# Minibinder variants against a HIT domain-containing protein

A loop proline stands out at the binding site on this target, a HIT domain-containing protein from Gammaproteobacteria. Two helices of a 63-residue minibinder gather around it and reach onto neighboring target helices. Nothing here is measured: all structures and binding outcomes are computed predictions.

Target sequence: MSVAGGFALDPRLAADSVAVADGPLSQLRLVDDTRFRWLVLVPRLPEAVEWIDLDGDHQRLLLAELNLAGRLLRAWGPVHKLNIGALGNVVRQLHVHVVAREEGDAAWPAPVWGVGKMQRYGAAEREALVARLRALLSTLSPE

Starting binder: MREVTEEEYEKMTFKERVDAMVDNSKANTGGKYDPAWVKALKEYFMYEHRKRNGESNGNRRRR

A model of the two together, with the target as the first chain:
Amino acid sequence: MSVAGGFALDPRLAADSVAVADGPLSQLRLVDDTRFRWLVLVPRLPEAVEWIDLDGDHQRLLLAELNLAGRLLRAWGPVHKLNIGALGNVVRQLHVHVVAREEGDAAWPAPVWGVGKMQRYGAAEREALVARLRALLSTLSPE
Amino acid sequence: MREVTEEEYEKMTFKERVDAMVDNSKANTGGKYDPAWVKALKEYFMYEHRKRNGESNGNRRRR
């Protein structure tokens, strides 16, 4: 079945991130900011704004995707703490950030949202990083 | 993918419910899902199910 007139990624999310992988519910995207190891999950649900309004199966899928995104961050590099949040005051389309934090990172101890200026990856570096993240997905194990 | 009825769902094993949930998602009708991501997701659900409920009520002792 086609979802014509369905999901379209918000232009601001598209401008600030790059696609990494597609899961059953969400796009996994890399936020284009070298200051942080920063992923975002965007459920491909055309009118989704709030996590709590998703049906139960979609909520379960999103929770599992968040867990795996956190594990992907751990495979990517050091994680002192994960920050996970769905804000949406500017971009209302539902998207959930998963950010690996380290003491002394560019915003520590503040949240990363709205702090400083985005420092985009170079094109080659970004392509290599996306390829690395996709390869790391195949190594994820619950045990 | 055929949607399942409430009665069919209630009779399914946990693995069958996970497969149906993952396979019946309509959140991406124009794209191919990444096999590694789908596999990791299904394994996550199966692992969490075994851990929470145990394979035989004693599964938590088998790490």

Each trial changes the binder and is compared with the reference, the best design so far, which is initially the starting binder.

## Trial 1: p.Thr29Trp + p.Tyr33Gly + p.Glu43Leu

Q: Binder Thr29 has no steady partner, Tyr33 touches target Gly23 and Pro24, and Glu43 meets target Pro142. Would swapping the reference for this variant improve predicted binding?

A: No, a predicted setback, and the reference stays. The variant cannot be placed reliably on the target, so contacts cannot show which change is responsible.

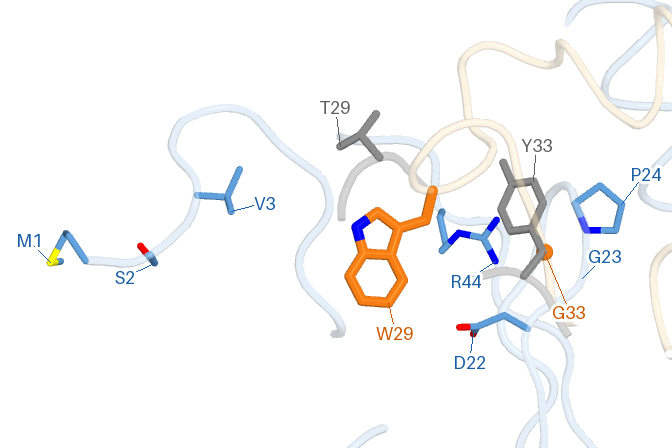
Binder p.Thr29Trp + p.Tyr33Gly near target Gly23, Pro24 and Arg44, with old side chains gray, new ones orange and target residues blue. Only one of the repeated predictions is pictured each time, with dashes for its possible hydrogen bonds; some don't hold up in repeat predictions, and the text doesn't count them.

## Trial 2: p.Val38Ala + p.Glu43Leu + p.Phe45Leu

Q: Binder Val38 touches target Pro24, Glu43 meets target Pro142, and Phe45 covers target Arg60, Leu61 and Ala64. Would these changes help or hurt the modelled interaction?

A: Hurt, by prediction. No dependable complex emerges, but shrinking two hydrophobic side chains may loosen the packing.

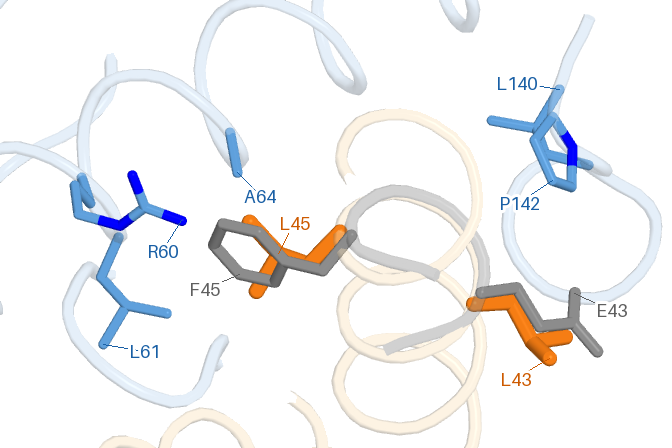
Binder p.Glu43Leu + p.Phe45Leu with target Arg60, Leu61, Ala64 and Pro142.

## Trial 3: p.Met21Ser + p.Val22Leu + p.Thr29Ile

Q: Binder Met21 lies against target Asp57, Arg60 and Leu61, Val22 touches target Pro24, and Thr29 lacks a stable contact. How would predicted binding shift?

A: It would likely weaken. The binder's placement is uncertain, though small, polar serine plausibly gives up surface that methionine covers.

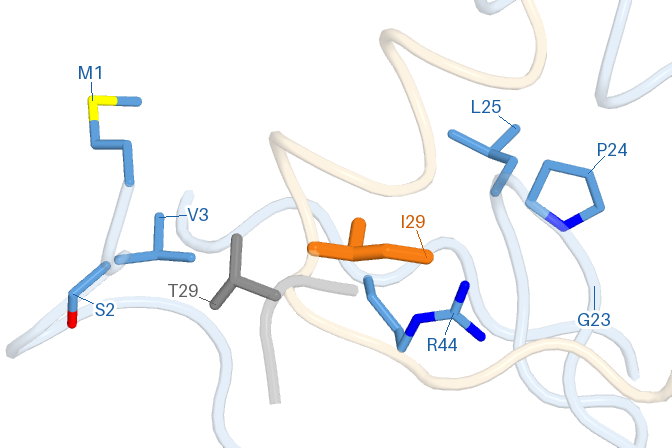
Binder p.Thr29Ile, laid onto the reference pose, with target Pro24, Leu25 and Arg44.

## Trial 4: p.Asp34Pro + p.Trp37Tyr + p.Leu41Asp

Q: Binder Asp34 forms a salt bridge with target Arg134 and a backbone hydrogen bond with target Asp22. Binder Trp37 and Leu41 both touch target Glu65 and Leu68, among others. Do these changes leave predicted affinity intact?

A: No, predicted affinity drops sharply, and the docking is unresolved. Proline lacks both aspartate's charge and a backbone amide hydrogen, while Asp41 could bury a charge near target Glu65. Either may contribute.

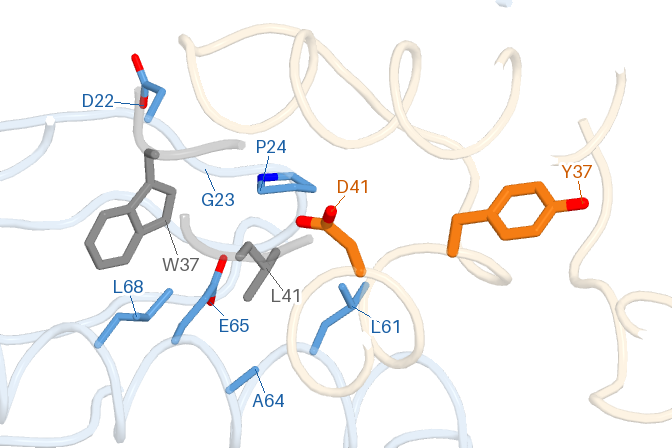
Binder p.Trp37Tyr + p.Leu41Asp, laid onto the reference pose, with target Pro24, Glu65 and Leu68.

## Trial 5: p.Met21Phe + p.Asp34Val + p.Tyr44Arg

Q: Binder Met21 touches target Asp57, Arg60 and Leu61, Asp34 pairs with target Arg134, and Tyr44 rests against target Ala64, Asn67 and Leu68. True or false: this variant would outperform the reference in predicted binding.

A: False, it is predicted to underperform badly. Without a trustworthy structure, loss of the salt bridge and of tyrosine's packing are only candidate explanations.

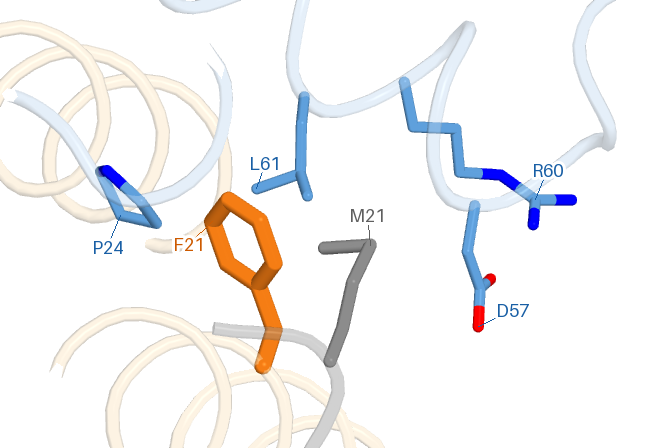
Binder p.Met21Phe, laid onto the reference pose, with target Asp57, Arg60 and Leu61.

## Trial 6: p.Trp37Leu + p.Tyr47Lys

Q: Binder Trp37 sits among target Gly23, Leu28, Glu65, Leu68 and Leu137, while Tyr47 touches target Pro142 and Glu143. Would adopting this variant improve predicted binding?

A: No, a computed setback. Its geometry is unsettled, but removing both aromatic side chains may sacrifice broad packing surfaces.

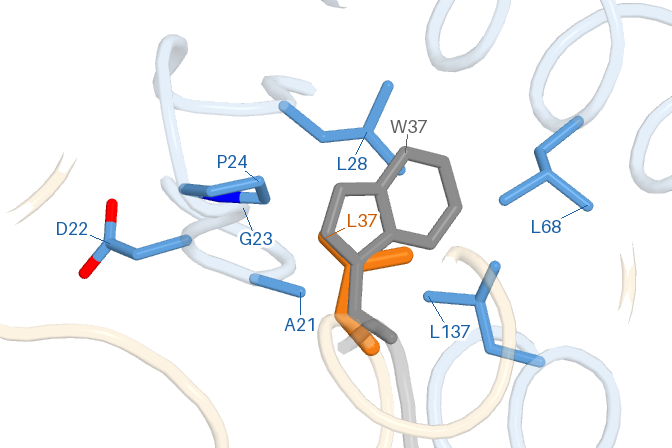
Binder p.Trp37Leu with target Gly23, Leu28, Leu68 and Leu137.

## Trial 7: p.Phe45His + p.Tyr47Ser

Q: On the binder's second helix, Phe45 covers target Arg60, Leu61 and Ala64, and Tyr47 meets target Pro142 and Glu143. Would these changes help or hurt the modelled interaction?

A: Hurt, by a wide predicted margin. No reliable arrangement appears. The more polar replacements probably suit target Leu61, Ala64 and Pro142 poorly.

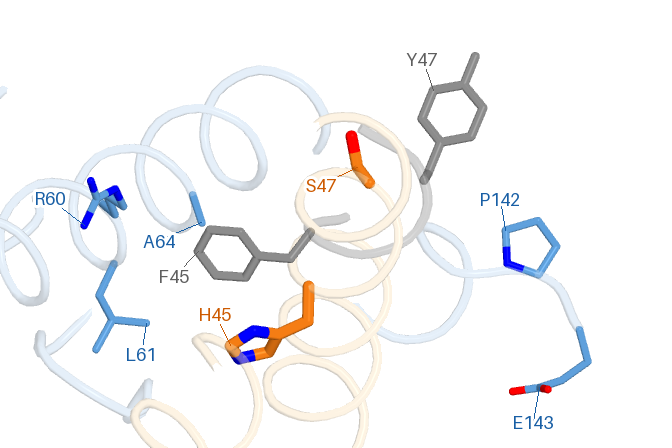
Binder p.Phe45His + p.Tyr47Ser with target Leu61, Ala64, Pro142 and Glu143.

## Trial 8: p.Val22Phe + p.Tyr33Glu

Q: Binder Val22, in the first helix, and Tyr33, in the loop, both touch target Pro24. How would predicted binding shift?

A: It would likely weaken greatly, so the starting binder remains the reference. The new contacts are unknown. Phenylalanine might crowd the proline, or glutamate might be repelled by target Asp22.

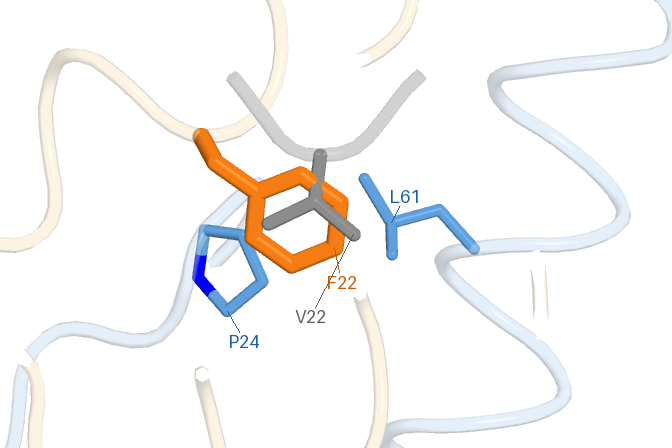
Binder p.Val22Phe with target Pro24 and Leu61.

## Trial 9: p.Trp37Phe + p.Ala40Lys

Q: Binder Trp37 occupies the patch containing target Leu28, Leu68 and Leu137, while Ala40 touches only target Leu68. Do these changes leave predicted affinity as it is?

A: No, predicted affinity actually increases, and this variant becomes the reference. Phe37 keeps tryptophan's partners and adds target Ala21 and Asp22. Lys40 extends to target Ser138, Thr139 and Leu140, hydrogen bonding to the Leu140 backbone. Binder Thr29 and Lys32 also gain hydrogen bonds to target Arg44. The smaller ring's fit, lysine's reach or both may account for the gain.

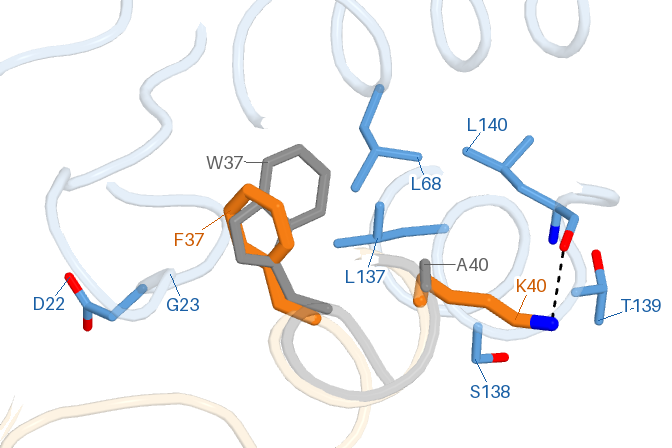
Binder p.Trp37Phe + p.Ala40Lys with target Asp22, Leu68, Leu137 and Leu140.

## Trial 10: p.Asn28Glu + p.Lys40Ala + p.Phe45His

Q: Binder Asn28 has no lasting partner, Lys40 bonds to the backbone of target Leu140, and Phe45 touches target Leu61 and Ala64. True or false: this variant would beat the reference in predicted binding.

A: False, it is predicted to fall far short, with no credible docking. Alanine cannot make lysine's hydrogen bond, and His45 again accompanies a large loss, although neither change is tested alone.

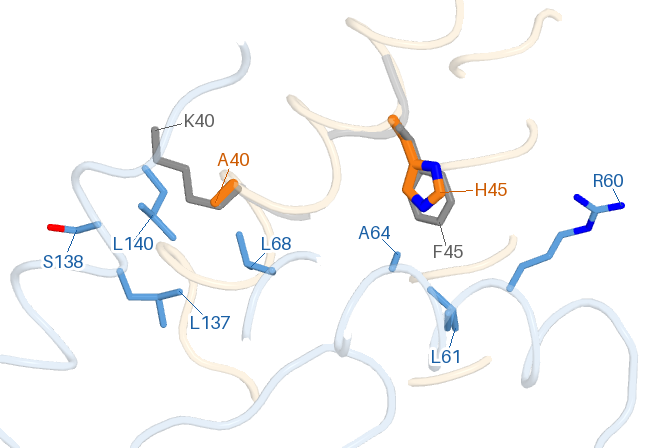
Binder p.Lys40Ala + p.Phe45His with target Leu61, Ala64, Leu68 and Leu140.

## Trial 11: p.Lys26Ile

Q: Lys26, in the binder's first helix, leans against target Pro24. Would swapping the reference for this variant improve predicted binding?

A: Yes, a predicted improvement, and the change is carried forward. Ile26 touches the same proline, while binder Thr29 loses a hydrogen bond to that proline's backbone, so the contacts do not explain the gain. A branched, uncharged side chain may simply suit the nonpolar ring better.

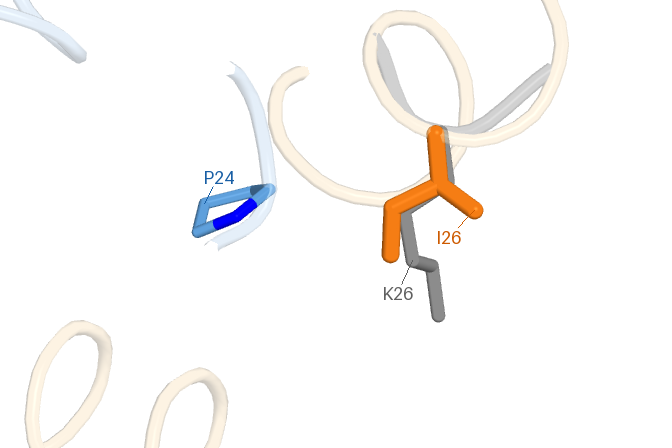
Binder p.Lys26Ile beside target Pro24.

## Trial 12: p.Ser25Asn + p.Leu41Tyr + p.Tyr44Arg

Q: Binder Ser25 hydrogen bonds to the backbone of target Pro24, and Tyr44 to target Asn67. Binder Leu41 touches target Pro24, Ala64, Glu65 and Leu68. Would these changes help or hurt the modelled interaction?

A: Hurt, and severely in the prediction. The complex is poorly defined. Tyrosine may be too bulky at position 41, and the other changes could disrupt hydrogen bonds.

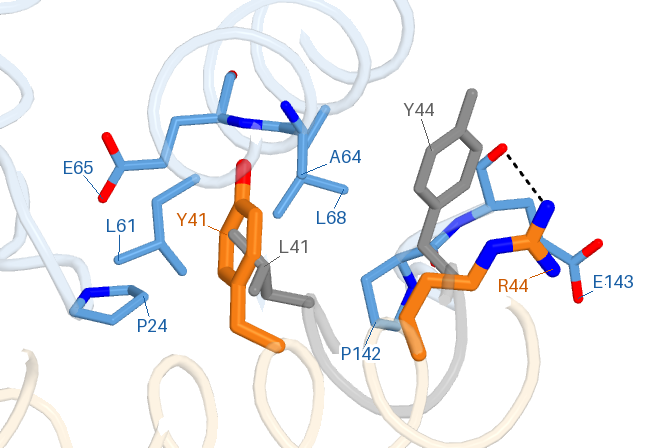
Binder p.Leu41Tyr + p.Tyr44Arg with target Pro24, Ala64, Glu65 and Leu68.

## Trial 13: p.Val22Ala + p.Leu41Met + p.Phe45Ile

Q: Binder Val22 touches target Pro24, Leu41 spans from that proline to target Ala64, Glu65 and Leu68, and Phe45 meets target Leu61 and Ala64. How would predicted binding shift?

A: It would likely weaken considerably. The binder moves: Met41 gains target Gly23 but loses Ala64 and Glu65, Ile45 reaches target Pro24, and Ile26 leaves it. Binder Tyr9 and Arg17 form new polar contacts with target Asp57, which apparently cannot compensate for the rearranged core.

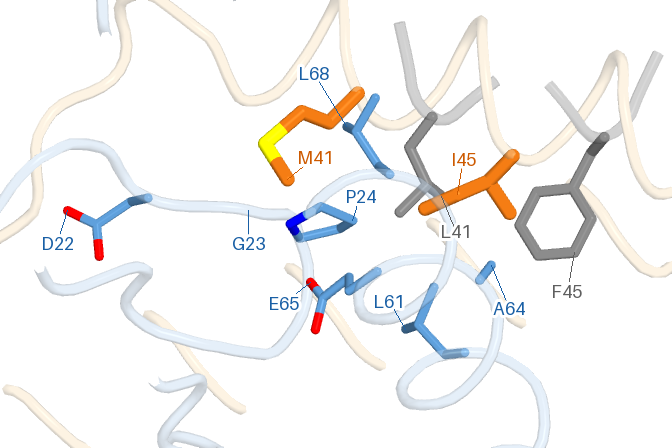
Binder p.Leu41Met + p.Phe45Ile with target Pro24, Leu61, Ala64 and Leu68.

## Trial 14: p.Asn28Glu + p.Tyr33Ala + p.Leu41Val

Q: Binder Asn28 makes no steady contact, Tyr33 now only grazes target Asp22 and Gly23, and Leu41 touches target Pro24, Ala64, Glu65 and Leu68. Do these changes leave predicted affinity as it is?

A: No, predicted affinity rises, making this the reference. Glu28 hydrogen bonds to target His58, Ala33 brushes the target loop, and Val41 retains target Pro24 and Leu68. The new bond or reduced crowding could be responsible, but the changes cannot be separated. Glu28 also appears in trial 10, which suggests that loss comes from the accompanying changes.

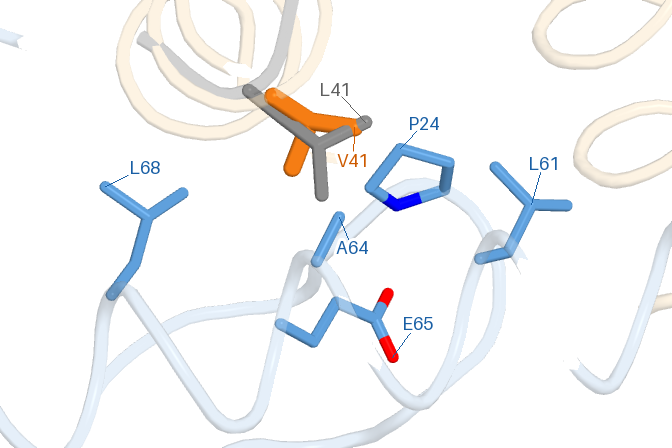
Binder p.Leu41Val with target Pro24, Ala64, Glu65 and Leu68.

## Trial 15: p.Val38Tyr + p.Val41Arg

Q: Binder Val38 and Val41 both touch target Pro24, and Val41 also meets target Leu68. True or false: this variant would outperform the reference in predicted binding.

A: False, it is expected to do far worse. No convincing placement is found. Two large side chains, one charged, probably overfill a space suited to compact hydrophobic ones.

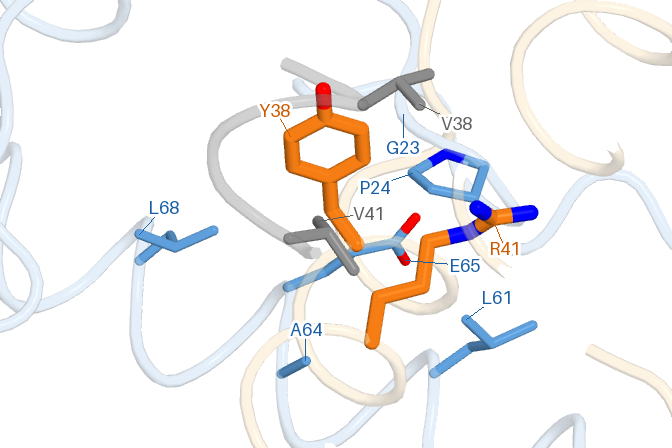
Binder p.Val38Tyr + p.Val41Arg, laid onto the reference pose, with target Pro24, Glu65 and Leu68.

## Trial 16: p.Ile26Pro + p.Tyr47Leu

Q: Binder Ile26 touches target Pro24, and Tyr47 lies along target Pro142 and Glu143. Would replacing the reference with this variant improve predicted binding?

A: No, a large predicted setback. Leu47 keeps tyrosine's partners, but Pro26 only skims target Pro24 and Arg44. Binder Thr29 loses its backbone hydrogen bond to target Arg44, and Val38 parts from target Pro24. Proline may distort the first helix, though a cost from Leu47 remains possible.

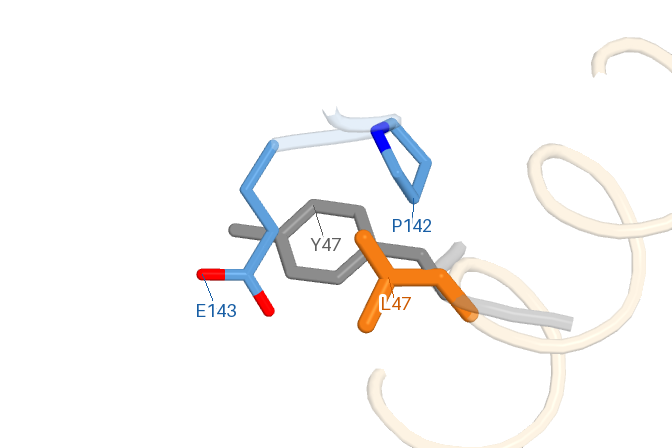
Binder p.Tyr47Leu with target Pro142 and Glu143.

## Trial 17: p.Lys32Met + p.Lys40Tyr

Q: Binder Lys32 lightly contacts target Asp22, Gly23 and Arg44. Binder Lys40 touches target Leu68 and bonds to the backbones of target Ser138 and Leu140. Would these changes help or hurt the modelled interaction?

A: Neither, really: predicted binding is about equal, and the reference stays. Met32 remains peripheral. Tyr40 hydrogen bonds to target Asn67 and Arg71 while still touching target Leu68 and Leu140, so one set of bonds may offset the other.

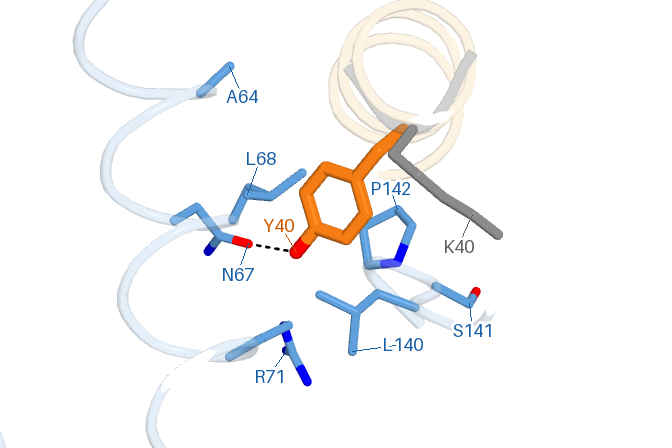
Binder p.Lys40Tyr with target Asn67, Leu68, Arg71 and Leu140.

## Trial 18: p.Met21Tyr + p.Glu28Lys

Q: Binder Met21 touches target Asp57 and Leu61, and Glu28 hydrogen bonds to target His58. How would predicted binding shift?

A: It would likely weaken markedly, so neither change is kept. Tyr21 retains both partners and adds a hydrogen bond to the backbone of target Asp57, but Lys28 finds no stable partner. Reversing the charge and losing the histidine bond is a plausible cause, although tyrosine's bulk may also matter.

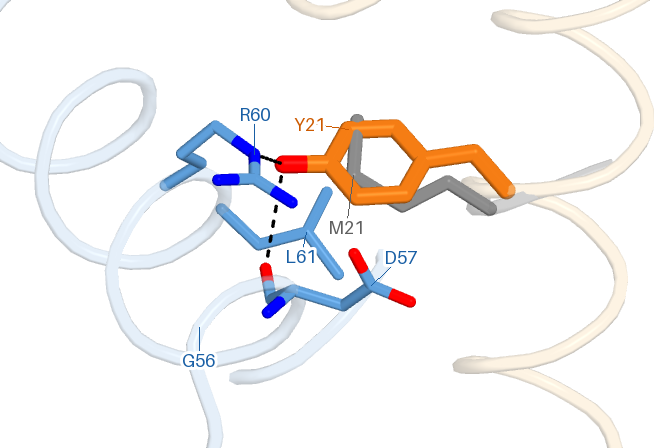
Binder p.Met21Tyr with target Asp57, Arg60 and Leu61.

## The resulting design

The best design is the trial 14 variant, predicted to bind far better than the start. It carries p.Lys26Ile + p.Asn28Glu + p.Tyr33Ala + p.Trp37Phe + p.Ala40Lys + p.Leu41Val.

Final binder: MREVTEEEYEKMTFKERVDAMVDNSIAETGGKADPAFVKKVKEYFMYEHRKRNGESNGNRRRR

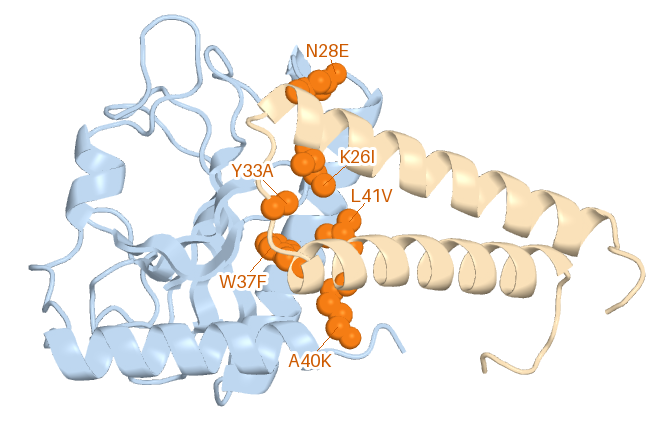
The whole final complex, with the target pale blue, the binder pale orange and side chains that differ from the start as orange spheres.

## What this target wants from a binder

The predictions favor compact hydrophobic side chains around target Pro24, supplied by binder Val22, Ile26, Val38 and Val41, with Ser25 bonding to the proline's backbone. They also favor phenylalanine at binder position 37, against target Leu28, Leu68 and Leu137. The best design keeps Met21, Tyr44 and Phe45 along the target helix spanning Asp57 to Leu68, and Tyr47 beside target Pro142.

Around this core, the predictions favor polar anchors: binder Glu28 with target His58, Thr29 with target Arg44, and Asp34 with target Arg134. Binder position 40 appears to suit a long side chain that both packs and hydrogen bonds, such as lysine or tyrosine, while position 33 needs no ring.

Predicted binding suffers in variants with aromatic bulk at binder positions 22, 38 or 41, charge or methionine at 41, proline at 26 or 34, lysine at 28, or a replacement for Met21, Tyr44 or Phe45. Only p.Lys26Ile is tested alone, so the other preferences are inferred from combined changes.